Researcher: The target is the transcription regulator ArsR: MSNQERSAPERDDRTGDCRPGLLTAPLDEAHAADLARTFKALGDPVRLRLLSLIASRAGGEVCVCELTPAFTLSQPTISHHLRLLRQAGLIDRERRGTWVYYRAQPPALDRLAAFLTATPHPTTTV

The starting minibinder is: MSIKEILERLIALYVKKFKRVWALKKEAKANGDKKAADIYDRIVDKYEIILQPYHMELAKYAD

Folding the sequences together gives this model.
């Protein structure tokens, strides 16, 4: 293609544009706000434990009946924490019969991991 | 009427309402009505909170 006086590494023109992250570009206001909401949802030991229980479960989902007994907290308190995690897009829920099942959202978790990764793959022009 | 029968009737009533509101929530989300979807989602939370202890108590009568 046009290969004018630019350096031979044309792929390096994009300078490590593997994915959005701390080392790829400064965050704009919208992305910073979105990530801040997600990190705020995770900035609580109860919510971290809830997410861990849900995400680590074989089969990838947990009935609400198994979540509540794992804590010494009231039903409304557990529900409040689960809502915050859902609003952040970290978990979702599905009704099956009379029970509700909660499931971690891998794409949301993968975006956080990718954001925090220092240098996963700056370029793949090779 | 026994406590078990009372629990079963309360659960059946709230499950019917729960299923209805869940459907309204999904419809609102599909239509892009975020305000309505949030209202229904909060109502779903209330039914889940109400139902959880009834289910736990009813389980004590399962033999």
């Amino acid at each position: 293609m046009s290969n004018q006086e630019r350096s031979a590494p044309e792929r390096d023109d994009r300078t490590g544009d593997c994915r959005p992250g701390l080392l790829t570009a400064p965050l704009d206001e919208a992305h910073a706000a979105d990530l801040a909401r997600t990190f705020k949802a995770l900035g609580d030991p109860v919510r971290l434990r809830l997410l861990s229980l849900i995400a680590s479960r074989a089969g990838g989902e947990v009935c609400v009946c198994e979540l509540t007994p794992a804590f010494t907290l009231s039903q409304p308190t557990i529900s409040h924490h689960l809502r915050l995690l859902r609003q952040a897009g970290l978990i979702d829920r599905e009704r099956r019969g009379t029970w509700v099942y909660y499931r971690a959202q891998p794409p949301a978790l993968d975006r956080l991991a990718a954001f925090l990764t220092a240098t996963p793959h700056p370029t793949t022009t090779v | 009427m026994s406590i078990k029968e009372i629990l079963e009737r309360l659960i059946a009533l709230y499950v019917k309402k729960f299923k209805r509101v869940w459907a309204l929530k999904k419809e609102a989300k599909a239509n892009g009505d975020k305000k309505a979807a949030d209202i229904y989602d909060r109502i779903v939370d209330k039914y889940e909170i109400i139902l959880q202890p009834y289910h736990m108590e009813l389980a004590k009568y399962a033999d």

Modeller: All structures and outcomes here are computed, not measured.

Researcher: Would the H55→N variant be preferred over the starting binder for engaging the target?

Modeller: Yes, it is predicted to bind better. On the binder's second helix, H55 hydrogen-bonds to the backbone of target T98. The smaller asparagine keeps that bond, stays against target W99 and adds a bond to the T98 side chain, which may explain the gain. Binder Q52 and M56 also gain contacts. N55 is carried forward.

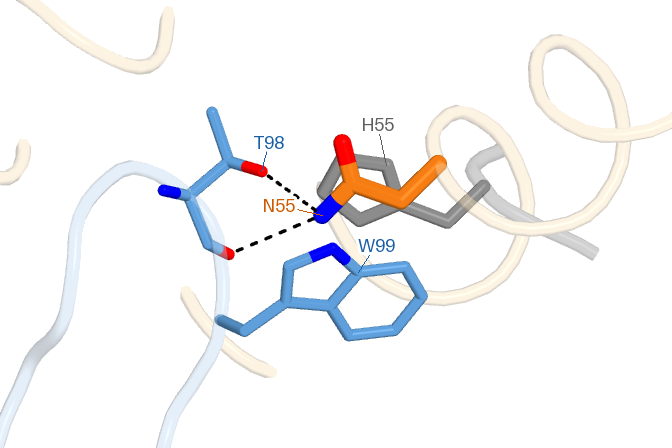
H55→N beside target T98 and W99, with the old side chain gray, the new one orange and target residues blue. Throughout, dashed lines are the polar contacts of just the one model drawn; a bond that most other predictions lack is treated as absent in the text.

Researcher: Does V44→L hurt or help binding?

Modeller: It hurts, in the prediction. V44, on the second helix, rests against target R93, while leucine hardly reaches it despite being longer. Valine's compact shape seems to fit better, and it stays.

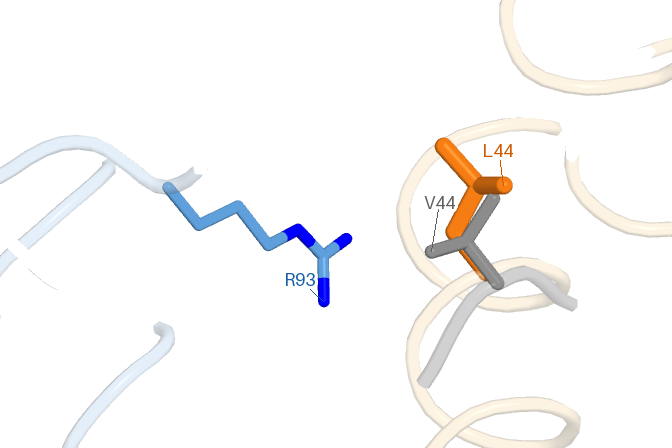
V44→L beside target R93.

Researcher: Is N55→I likely to strengthen binding?

Modeller: No, it is expected to weaken it greatly. Isoleucine's side chain cannot make asparagine's hydrogen bonds to target T98. That is a plausible cause, but there is no reliable structure to check it against.

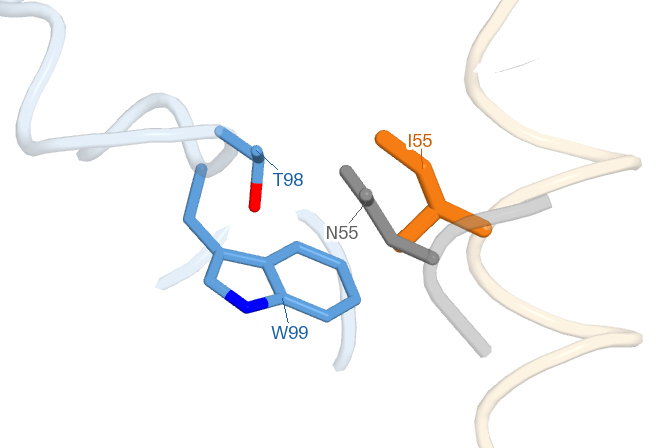
N55→I beside target T98 and W99.

Researcher: Would L51→A with N55→E be preferred over the running best?

Modeller: No, the running best is predicted to bind far better. Binder position 51 loses its faint contact with target T98. E55 forms a salt bridge with target R95 but gives up the T98 hydrogen bonds, and the binder's first helix loses some packing. Neither change can be blamed alone.

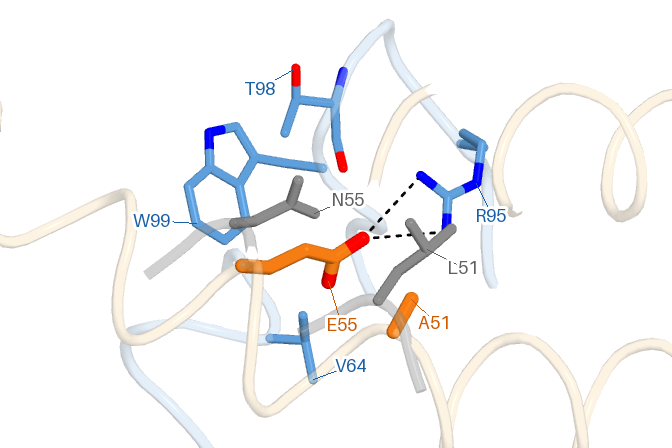
L51→A and N55→E with target V64, R95, T98 and W99.

Researcher: Say whether I49→T with P53→H hurts or helps.

Modeller: The pair hurts predicted binding. On the second helix, I49 lies against target Q75, P76 and S79. Threonine loses S79 and a backbone hydrogen bond to Q75, while position 53 only grazes Q75 either way. Binder N55 also loses its bonds to target T98, suggesting the disturbance spreads.

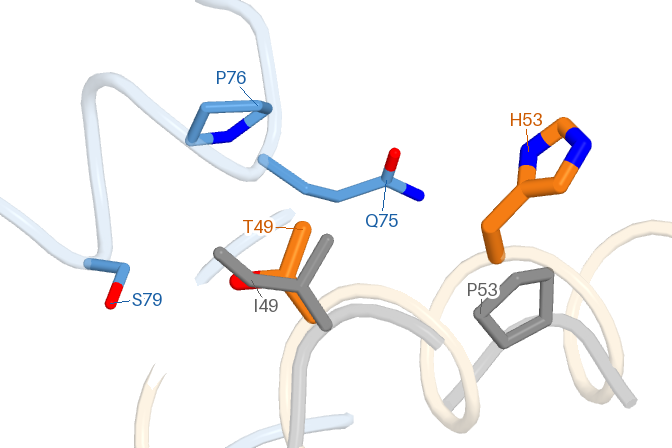
I49→T and P53→H with target Q75, P76 and S79.

Researcher: Is W22→F likely to strengthen binding?

Modeller: No, modelled binding is much weaker. W22, on the first helix, covers target strand residues R93, E94 and R95. A smaller ring may cover too little, though the variant cannot be placed on the target with confidence.

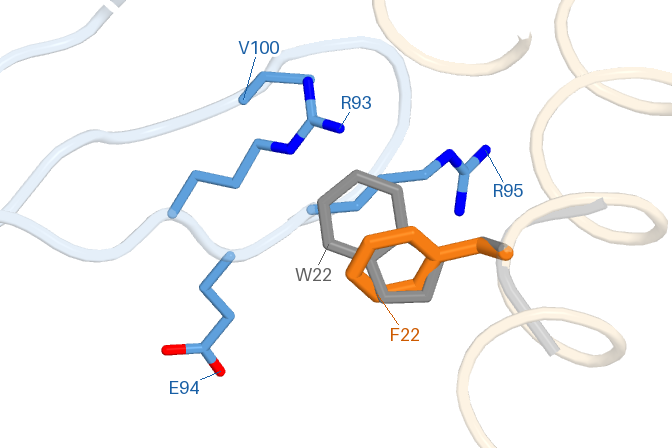
W22→F with target R93, E94, R95 and V100.

Researcher: Would D45→W with Q52→D be preferred?

Modeller: No, the running best is predicted to bind far better. Binder D45 forms salt bridges with target R83, R86 and R93, and binder Q52 hydrogen-bonds to target T68 and Q75. Removing the charge at 45 could be costly, but the changes come together and yield no dependable structure.

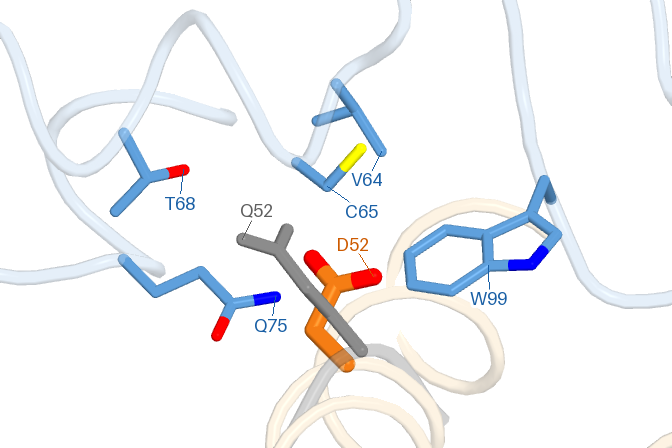
Q52→D, laid onto the earlier design's pose, with target V64, C65, T68, Q75 and W99.

Researcher: Does I39→A with L51→V hurt or help?

Modeller: It hurts badly, by prediction. Binder I39 has no consistent target contact and L51 only brushes target T98, so contacts don't explain it, and the variant's placement is uncertain. Shrinking both side chains might loosen the binder's own core.

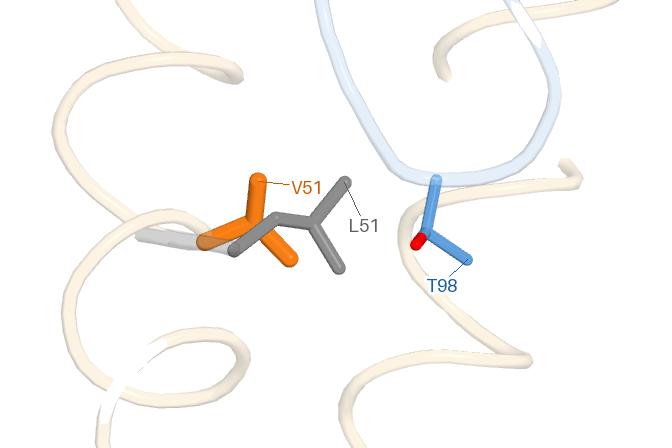
L51→V beside target T98.

Researcher: Is F18→Y likely to strengthen binding?

Modeller: No, a large loss is predicted. F18, on the first helix, sits against target R95 and V100. The added hydroxyl may lack room or a polar partner there, though no trustworthy structure shows this.

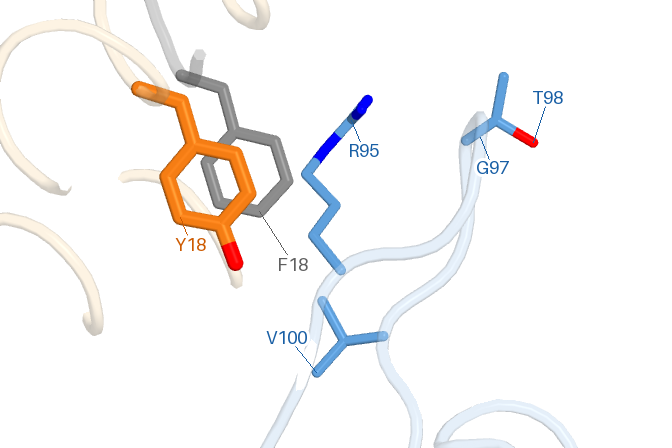
F18→Y with target R95, G97, T98 and V100.

Researcher: Would K19→R be preferred over the running best?

Modeller: No, neither is predicted to bind better. Binder K19 puts a positive charge beside target R95. Arginine loses the packing there and keeps the like charge. The running best still carries only H55→N.

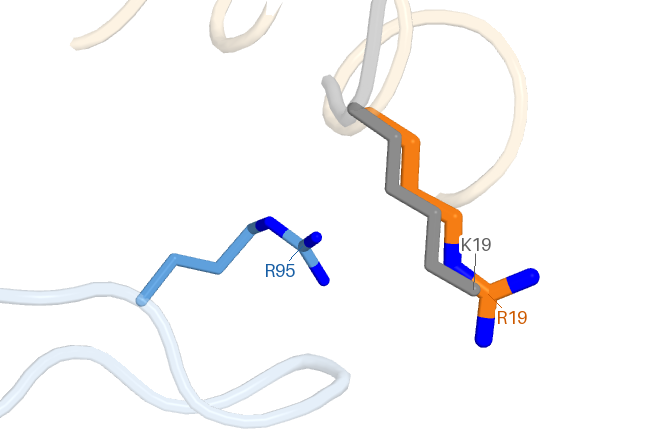
K19→R beside target R95.

Researcher: Say whether Q52→Y hurts or helps.

Modeller: It helps predicted binding. Tyrosine gives up glutamine's hydrogen bonds to target T68 and Q75, but lies against V64, T68, Q75 and W99. This partly nonpolar patch appears to suit a broad ring. Y52 is kept.

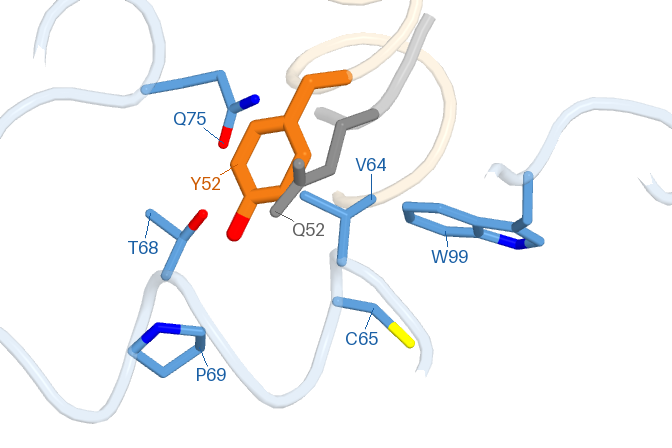
Q52→Y with target V64, C65, T68, P69, Q75 and W99.

Researcher: Is K19→D with W22→F likely to strengthen binding?

Modeller: Yes, stronger binding is expected. D19 replaces the repulsion with a salt bridge to target R95, while F22 keeps only target E94 among tryptophan's contacts. Since W22→F alone fares badly on an earlier design, the charge reversal is the likelier cause, but no variant isolates it. Both changes are carried forward.

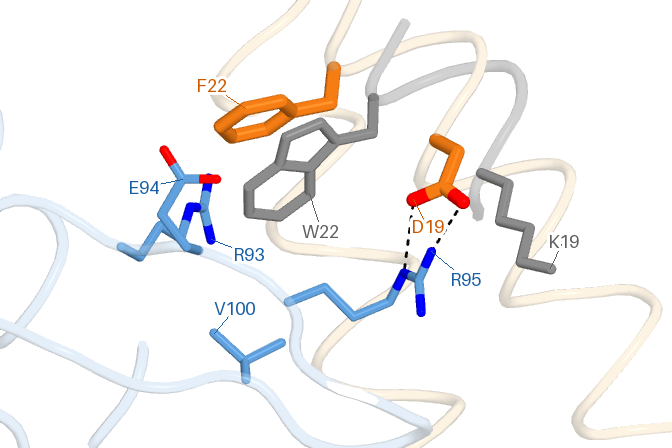
K19→D and W22→F with target R93, E94, R95 and V100.

Researcher: Would N55→Q be preferred over the running best?

Modeller: No, their computed binding is about equal. The longer amide keeps the bond to the backbone of target T98 and the contact with W99, but loses the bond to the T98 side chain. That bond therefore seems dispensable here. N55 stays.

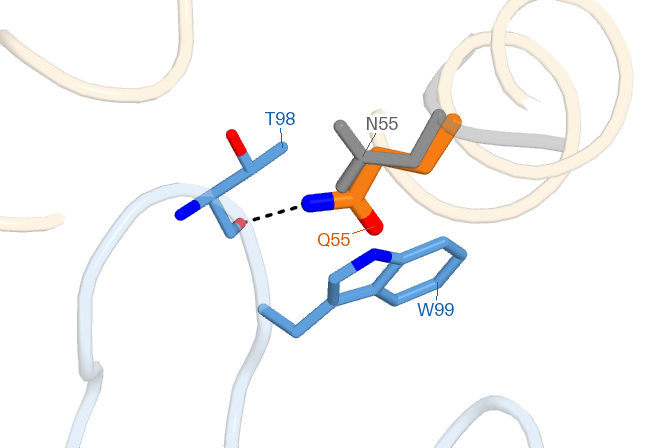
N55→Q beside target T98 and W99.

Researcher: Does F18→W hurt or help?

Modeller: It is predicted to hurt. Tryptophan retains target R95 and V100 and adds T98, but binder V15 loses its packing with target R95, as does binder E48 with target Y102. Together with the tyrosine result, this suggests a site sized for phenylalanine.

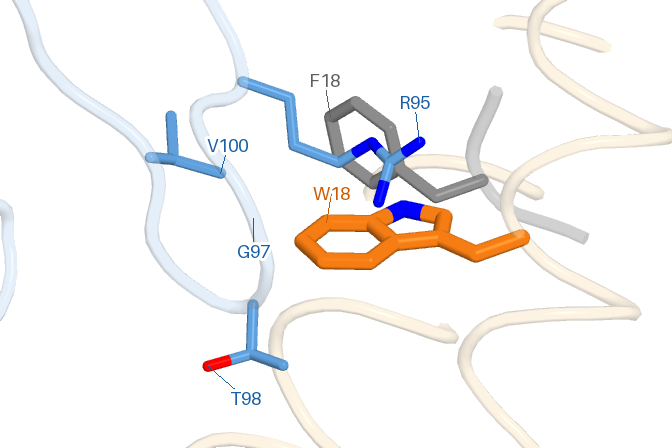
F18→W with target R95, G97, T98 and V100.

Researcher: Is F22→Y with N55→Y likely to strengthen binding?

Modeller: No, predicted binding falls sharply. Y22 trades packing against target E94 for a bond to the R93 backbone. Y55 keeps the bond to the backbone of target T98 but not to its side chain. Binder Y52 and M56 both lose target W99, perhaps through crowding, though the two changes cannot be separated.

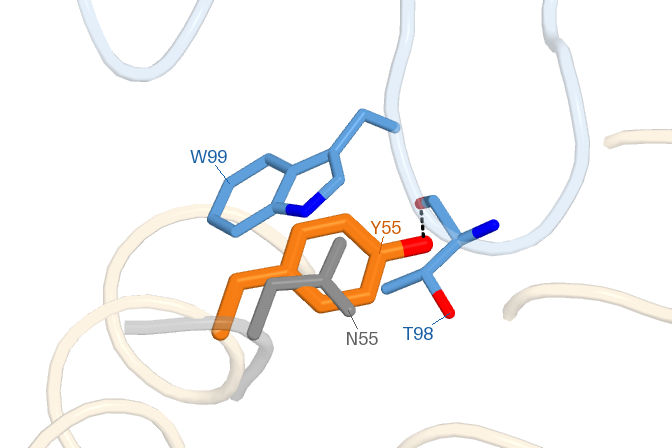
N55→Y beside target T98 and W99.

Researcher: Would P53→Y be preferred over the running best?

Modeller: Yes, it is predicted to bind better. Proline makes no lasting target contact, whereas tyrosine reaches target Q75, and binder I49 gains packing there too. Replacing proline may also steady the second helix, though the earlier pair containing histidine shows that removing it is no guarantee. Y53 is kept.

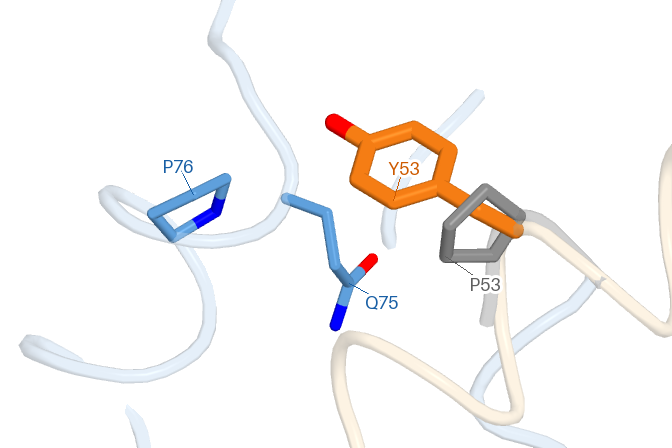
P53→Y beside target Q75 and P76.

Researcher: On this running best, does N55→I hurt or help?

Modeller: It hurts modelled binding. Isoleucine still touches target T98 and W99 but forms no hydrogen bonds with them, suggesting that packing alone is insufficient at this loop. N55 stays.

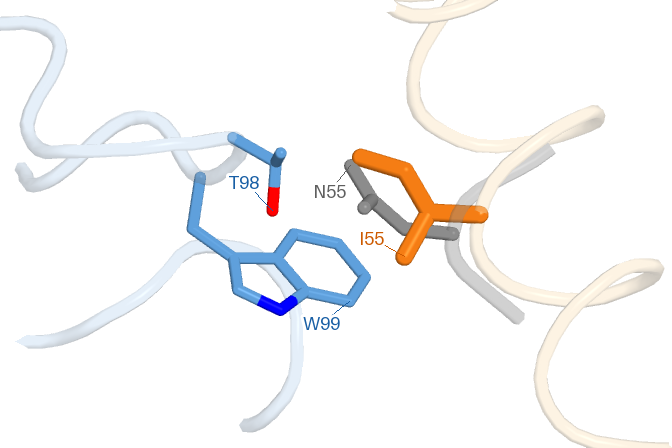
N55→I beside target T98 and W99.

Researcher: Which design is best overall?

Modeller: The one carrying K19→D, W22→F, Q52→Y, P53→Y and H55→N, which has a confidently modelled interface and is predicted to bind far better than the start: MSIKEILERLIALYVKKFDRVFALKKEAKANGDKKAADIYDRIVDKYEIILYYYNMELAKYAD

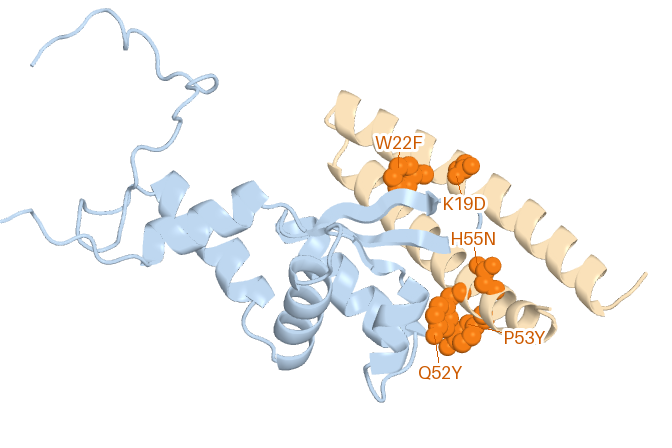
The final complex, with the target pale blue, the binder pale orange and side chains that differ from the start as orange spheres.

Researcher: What does this target want from a binder?

Modeller: The predictions favor acidic side chains facing its arginines: binder D19 at target R95, and binder D41, D45 and E48 at the cluster of target R83, R86 and R93. They favor aromatic packing from binder F18 on target R95 and V100, binder Y52 between target V64 and W99, and binder Y53 on target Q75, supported by binder V44 and I49. At binder position 55, they favor an amide that bonds to the backbone of target T98.

On the binder, they argue against enlarging F18, lengthening V44 or putting isoleucine at 55, and phenylalanine at 22 succeeds only in designs that also carry D19 and Y52. Less certainly, since the evidence comes from paired changes, they discourage a positive charge at 19, losing the acid at 45, and trimming I39, I49 or L51.